Reshaping a minibinder against shikimate kinase

The binder covers a mostly helical surface of shikimate kinase from Flavobacteriales, where a phenylalanine, an isoleucine and a histidine lie in a row, bordered by lysines and aspartates. It is a 71-residue minibinder that meets this surface with two helices and the loop between them. Every structure and outcome described here is a computer prediction, not a measurement.

Target sequence: MILKKIIVLIGYMGCGKTTVGEKLSTKCRLPFLDLDNEIIKNEKKSIEKIFELEGEIYFRKIEYQVLVNSIKNSDNSIISLGGGTPCYYNSMDLLNKYDYIHTVYLKTSPDVLVNRLFEERTERPMIKTIKSQKSLKDFINKHLFERSIYYHKAKSIIKTDNKSPDKIVNEIRKIILA

Starting binder sequence: QLREELEAAYREAKQDVKEFAAAMGLTGEEYEEALRRFDREFQEHMKLQEQRERRRSRRRRSESEEEEEEQ

Predicted starting complex, target first:
């Protein structure tokens, strides 16, 4: 009998899920799956195009379906979620139900998020029209007010401020092996 | 134990909600309602996790007893 383990990375956009996930994948020799990429493969469209053509209700439905399929069909792996994925369809309750799934919240402060996201905002539909760092911080604080309770349902929380990706990866490994 | 971990998570999460609510300018009743809503949702989460851990412990105990009988 083979013991399955899936590490699920959760956090707000800009928290470093992709960078941490890829480094953890290399160090643990586990495949890395980005749920947004799995949705894109399934729908054969970008996330932005799905929202534009089908709307948010449709997107959240297929996002949940892809999440369920990914955790059922994957062996040992690392999966990063979109920032909104935990907030819909009781997805955190689903994930926390299984002993083989370990959810990790990469918690990054609003100030760090503003600094990262302001330079990248034109690449992100949700924030691309925001013109100042102050307005971006106001947006992020409101958004985190709505979302943070879902993120805090993760089995483990790692504060990422002022930590290198390698240090974060080592902290995750210690938690998982404990 | 699990309860201690959940209580620490509750305190940290609540502090975050307070900080976000303050940054949004919530005061008075709006602020207090935000905290009550958080408390209701997070306490329900904590109860669910404790319930799952009790079921897991019962399953492990049953499996261990079965292994002893097979010997």
């Amino acid at each position: 009998m083979i013991l399955k383990k899936i590490i699920v990375l959760i956090g707000y956009m800009g928290c470093g899920k992709t960078t941490v996930g890829e480094k953890l994948s290399t160090k643990c020799r586990l495949p890395f799956l980005d749920l947004d990429n799995e949705i894109i493969k399934n729908e054969k469209k970008s996330i932005e195009k799905i929202f534009e053509l089908e709307g948010e209700i449709y997107f959240r439905k297929i996002e949940y379906q892809v999440l369920v399929n990914s955790i059922k069909n994957s062996d040992n792996s690392i999966i990063s979620l979109g920032g909104g994925t935990p907030c819909y369809y009781n997805s955190m309750d689903l994930l926390n139900k299984y002993d083989y799934i370990h959810t990790v919240y990469l918690k990054t402060s609003p100030d760090v998020l503003v600094n990262r996201l302001f330079e990248e905002r034109t690449e992100r539909p949700m924030i691309k029209t925001i013109k100042s760092q102050k307005s971006l911080k106001d947006f992020i604080n409101k958004h985190l007010f709505e979302r943070s309770i879902y993120y805090h349902k993760a089995k483990s929380i790692i504060k990422t401020d002022n930590k290198s990706p390698d240090k974060i990866v080592n902290e995750i490994r210690k938690i998982i092996l404990a | 134990q699990l309860r201690e971990e959940l209580e620490a998570a509750y305190r940290e999460a609540k502090q975050d909600v307070k900080e976000f609510a303050a940054a949004m300018g919530l005061t008075g009743e709006e602020y207090e309602e935000a905290l009550r809503r958080f408390d209701r949702e997070f306490q329900e989460h904590m109860k669910l996790q404790e319930q799952r851990e009790r079921r897991r412990s019962r399953r492990r105990r049953s499996e261990s007893e079965e292994e002893e009988e097979e010997q």

Each design makes one or two substitutions in the running best, which is at first the starting binder, and is compared with it.

1. What happens with E to Q at position 12 and A to L at position 21, both in the binder's first helix? Result: Predicted binding is much weaker. Binder E12 forms a salt bridge with target K107 and rests against H152, whereas the neutral glutamine only grazes them and K159. Position 21 touches target F145 as either alanine or leucine, but binder L26 loses its contact with that ring. The missing charge pair is a plausible cause, though crowding by the leucine may contribute.

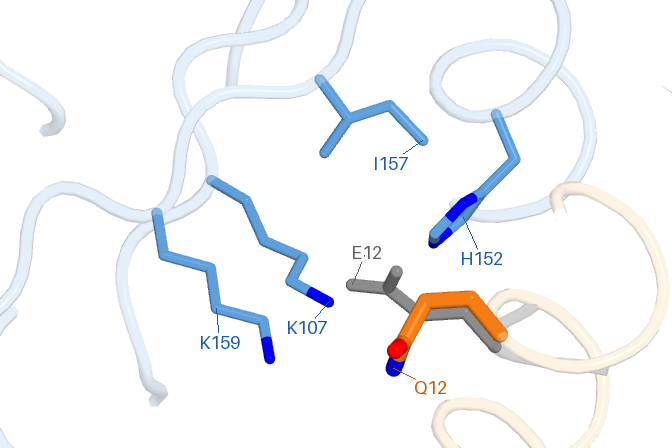
E to Q at position 12, with the old side chain gray, the new one orange, and target K107, H152, I157 and K159 blue. Throughout, dashed lines are the polar contacts of just the one model drawn; the text goes by what most predictions agree on, which may be fewer bonds.

2. How does the binder fare with F to M at position 20 in the first helix and L to M at position 48 in the second? Result: The pair is predicted to be very harmful. Binder F20 lies across target P110, L144, F145 and S148, and methionine no longer reaches P110. Position 48 still meets target D93, but binder R52 loses its hydrogen bond to the D93 backbone. A flexible chain may fill the F20 site less well than a flat ring, although neither substitution is tested alone.

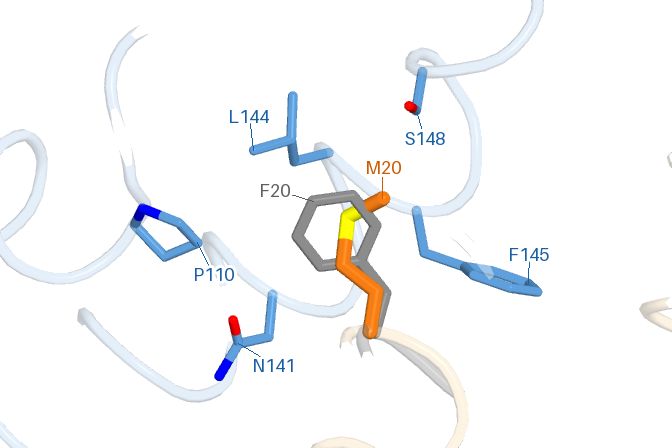
F to M at position 20, beside target P110, N141, L144, F145 and S148.

3. What does D to N at position 16, in the first helix, do? Result: Predicted binding is far weaker. Binder D16 makes a salt bridge with target K107 and a hydrogen bond to H152. The asparagine design cannot be placed reliably on the target, so its contacts are unknown. Because asparagine is about the same size but neutral, the negative charge probably matters.

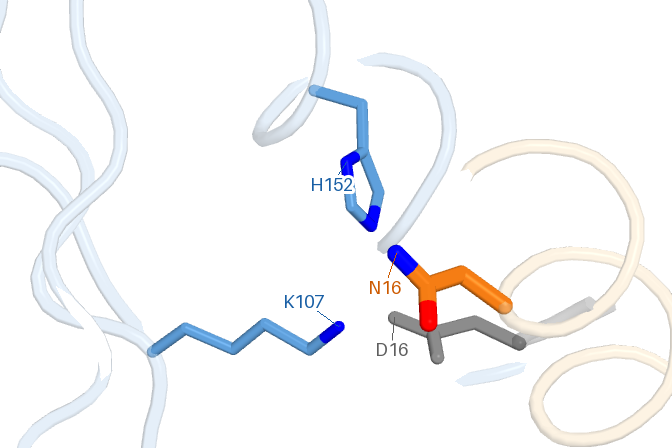
D to N at position 16, overlaid on the earlier design's pose, with target K107 and H152.

4. What follows from F to Y at position 20 and M to I at position 24, both in the first helix? Result: Predicted binding is stronger, and this design becomes the running best. Tyrosine keeps the ring's contacts with target P110, L144, F145 and S148. Isoleucine retains methionine's contacts with target K142 and F145 and adds N141. Its stiffer, branched side chain may fit more snugly, but the gain cannot be assigned to either substitution alone.

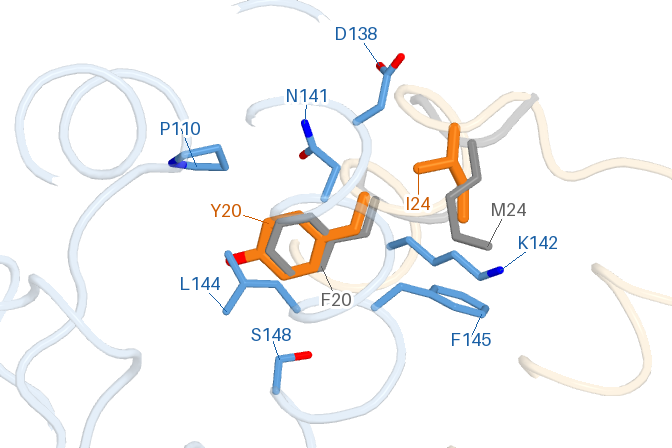
F to Y at position 20 and M to I at position 24, with target P110, N141, K142, L144, F145 and S148.

5. What is the effect of E to R at position 19, in the first helix? Result: Predicted binding is about the same, and the substitution is not kept. Neither side chain holds a lasting contact with the target, which probably explains why reversing the charge is tolerated. Elsewhere, binder L48 picks up a contact with target D93, with no evident benefit.

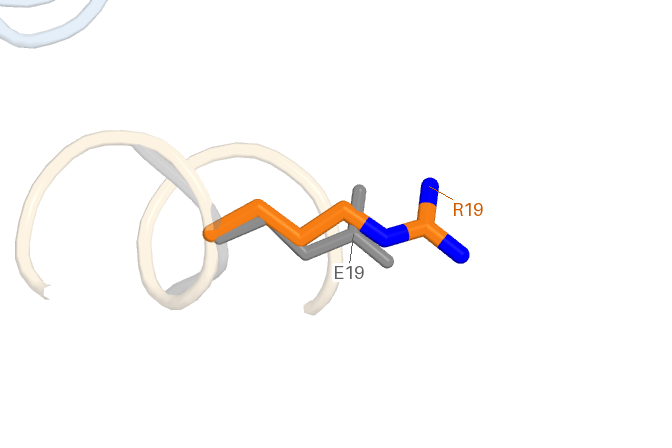
E to R at position 19, with no target residue near enough to be drawn.

6. How do A to T at position 13 and D to E at position 16 work together in the first helix? Result: They are predicted to be very harmful. Position 13 still touches target H152, and glutamate preserves the salt bridge to K107 and the hydrogen bond to H152. However, binder Y20, I24 and F42 lose contact with target S148, F145 and H152, respectively. Binder R52 gains a salt bridge with target D99 but nears the like-charged K155. The bulkier side chains may keep their own partners by shifting the rest of the binder.

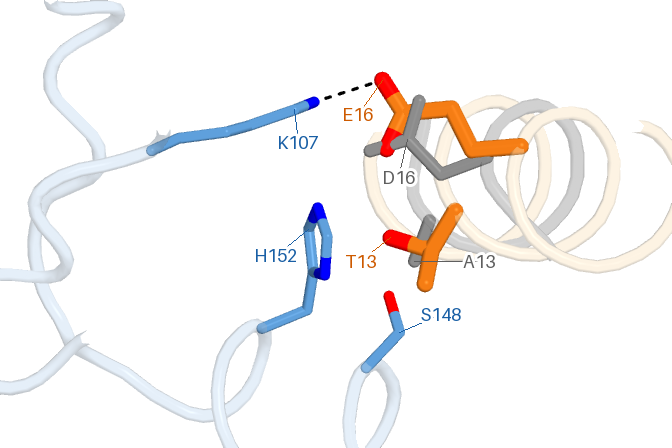
A to T at position 13 and D to E at position 16, with target K107, S148 and H152.

7. What about R to Q at position 52, in the second helix? Result: The substitution is predicted to be harmless, though no improvement, and is not carried forward. Arginine donates a hydrogen bond to the backbone of target D93 and leans on K97, while glutamine only brushes N96 and K97. Binder L48 gains a contact with D93. Either that compensates, or the arginine's contacts contribute little.

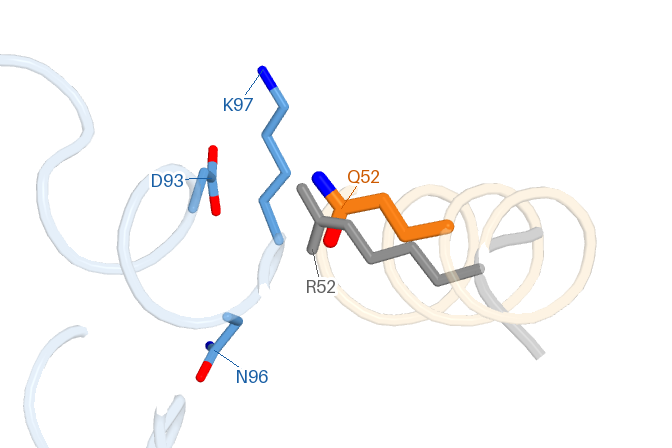
R to Q at position 52, near target D93, N96 and K97.

8. What comes of A to Q at position 23 in the first helix and A to I at position 34 in the second? Result: Predicted binding is much weaker. The new residues keep the alanines' partners, target N141 and F145 respectively. Meanwhile, binder I24 separates from target F145, and binder R52 from target K97. Extra bulk at one or both positions may disturb neighboring contacts without reaching anything new.

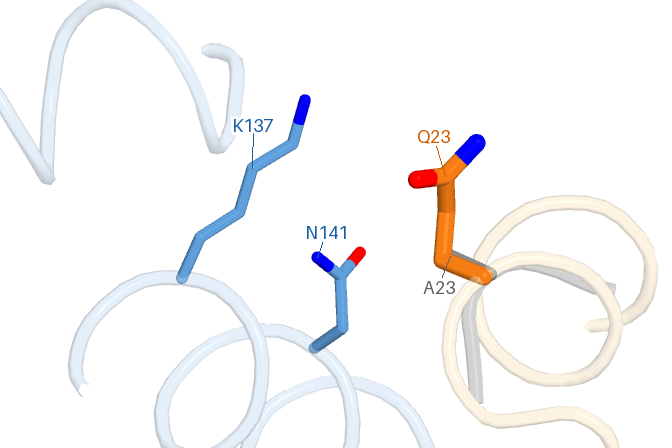
A to Q at position 23, with target K137 and N141.

9. How does Y to I at position 20, in the first helix, affect the design? Result: Predicted binding is weaker. Isoleucine holds on to target L144 and F145 but gives up P110 and S148. Binder V17 and A21 also lose F145, while binder D16 gains a hydrogen bond to target S148. This single substitution suggests that being hydrophobic is not enough here, and that the site favors the reach of an aromatic ring.

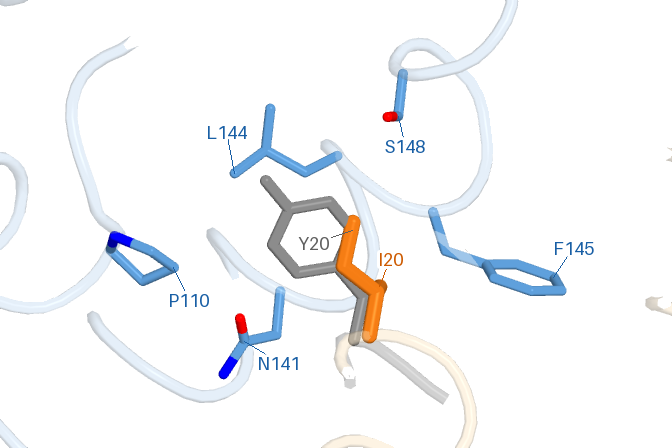
Y to I at position 20, among target P110, N141, L144, F145 and S148.

10. What happens with Y to R at position 20 in the first helix and F to M at position 38 in the second? Result: Together they are predicted to be very harmful. Arginine keeps target P110, L144 and F145 and adds a hydrogen bond to N141, but loses S148. Methionine, like the phenylalanine before it, touches target I149. The hydrogen bond from binder D16 moves from target H152 to S148, and binder I24 and E41 lose target F145 and I149, respectively. Removing either ring could loosen the fit, and their effects cannot be separated.

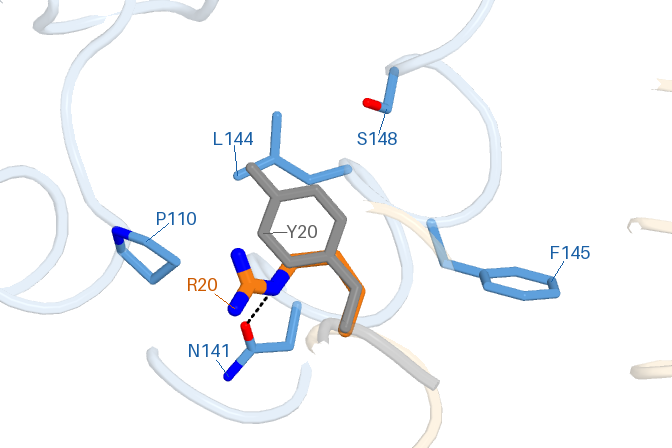
Y to R at position 20, with target P110, N141, L144, F145 and S148.

11. What does F to V at position 42, in the second helix, do? Result: Predicted binding is far weaker. Binder F42 rests against target H152, whereas the short valine finds no consistent partner. Binder I24 also loses target F145, and binder R52 trades its hydrogen bond to target D93 for a salt bridge with D99. Valine probably leaves a gap beside the histidine that the ring fills.

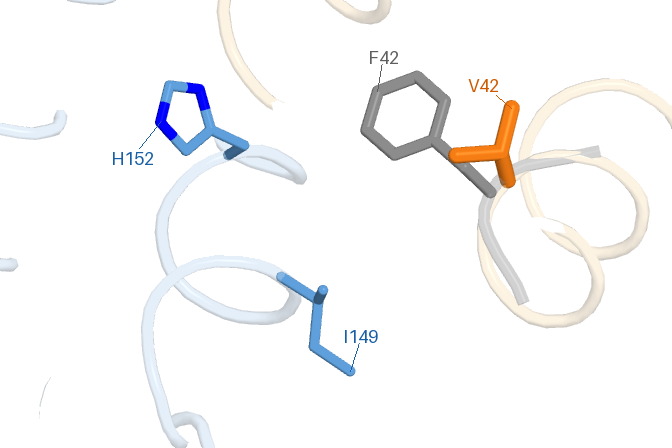
F to V at position 42, beside target I149 and H152.

12. How does the binder fare with V to F at position 17, in the first helix? Result: The substitution is predicted to be helpful and joins the running best. Both side chains contact target F145, and the only other change is that binder A34 no longer does. With no new partner, the contacts alone do not explain the gain. The larger ring may cover more of F145 than valine can.

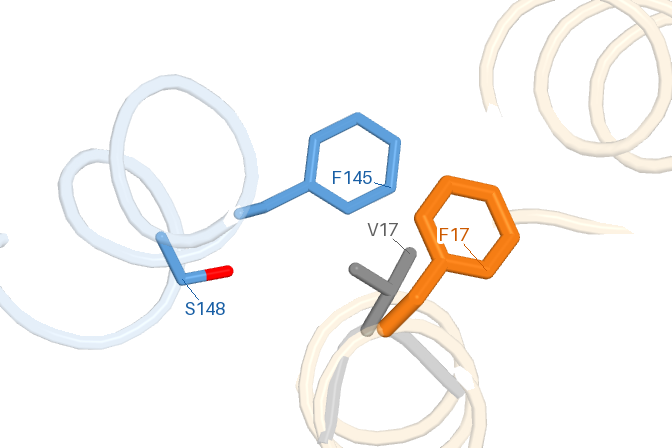
V to F at position 17, with target F145 and S148.

13. What is the effect of A to T at position 9, in the first helix? Result: Predicted binding is essentially unchanged, so the alanine stays. Alanine has no regular partner on the target, while threonine reaches H152. That histidine also gains a packing contact with binder D16 and loses one with binder E12, so the changes may roughly cancel.

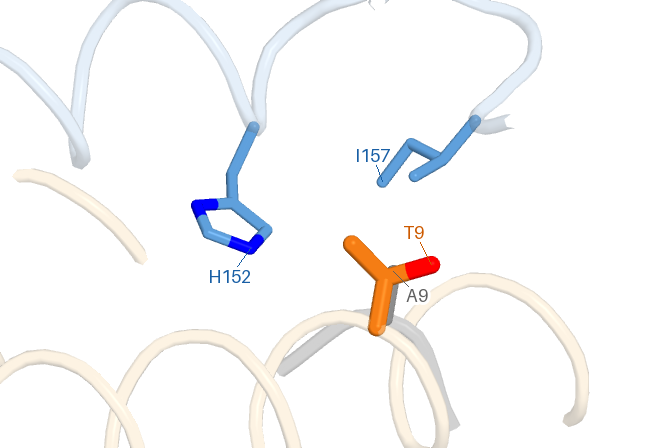
A to T at position 9, near target H152 and I157.

14. What about F to H at position 42, in the second helix? Result: This substitution is predicted to be very harmful. Phenylalanine's steady contact with target H152 gives way to glancing contacts with I149 and H152. Binder E12 loses H152 too, and binder R52 exchanges its hydrogen bond to target D93 for a salt bridge with D99, close to the like-charged K155. Taken with the valine design, this suggests that position 42 needs a large nonpolar side chain, which a smaller, polar ring cannot replace.

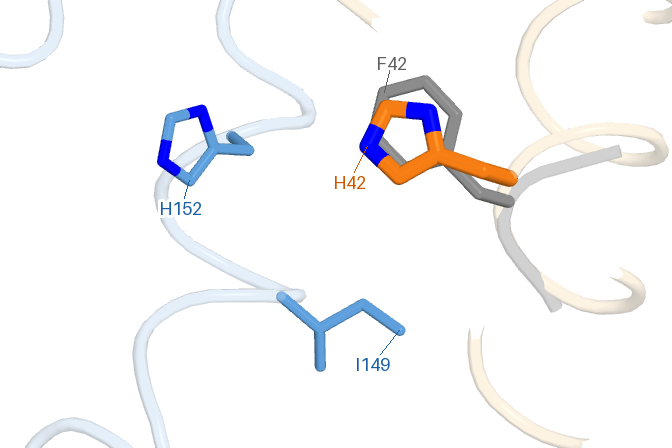
F to H at position 42, with target I149 and H152.

15. What follows from A to L at position 13 and I to L at position 24, both in the first helix? Result: Predicted binding is much weaker. Binder L13 reaches target S148 and I149 as well as alanine's partner H152, but binder E12 loses H152 and binder Y20 loses S148. Binder L24 keeps target K142 and F145 and drops N141. Leucine at position 13 may displace its neighbors, as threonine may, though neither is tested alone and the change at position 24 could also be responsible.

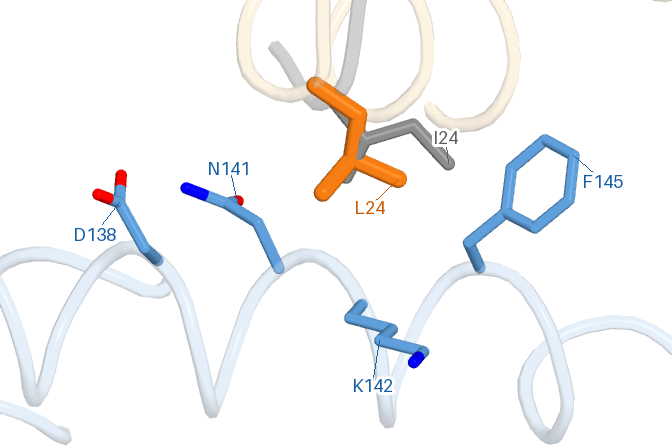
I to L at position 24, with target D138, N141, K142 and F145.

The best design overall is design 12, which carries V to F at position 17, F to Y at position 20 and M to I at position 24. Its predicted binding is stronger than the starting binder's, and its interface is modelled with confidence.

Final binder sequence: QLREELEAAYREAKQDFKEYAAAIGLTGEEYEEALRRFDREFQEHMKLQEQRERRRSRRRRSESEEEEEEQ

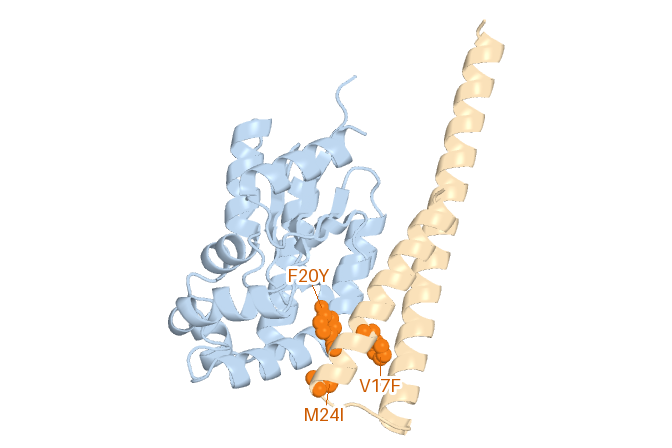
The whole final complex, with the target pale blue, the binder pale orange, and the side chains that differ from the start as orange spheres.

What does this target want from a binder? The predictions favor a largely nonpolar cluster around target F145, with phenylalanine at binder position 17 and an aromatic ring at position 20 that spans target P110 to S148. Tyrosine there does best in combination with isoleucine at position 24. Around target H152 and K107, they favor phenylalanine at binder position 42, the short, negatively charged aspartate at position 16 and probably glutamate at position 12. Binder positions 9, 19 and 52 each tolerate the one substitution tried.

The predictions argue against neutralizing the acids that face target K107, replacing the ring at binder position 20 with a nonaromatic chain, or putting a smaller or polar residue at position 42. They also lean toward keeping phenylalanine at binder position 38 and alanine at positions 13, 21, 23 and 34, although that evidence comes only from paired substitutions.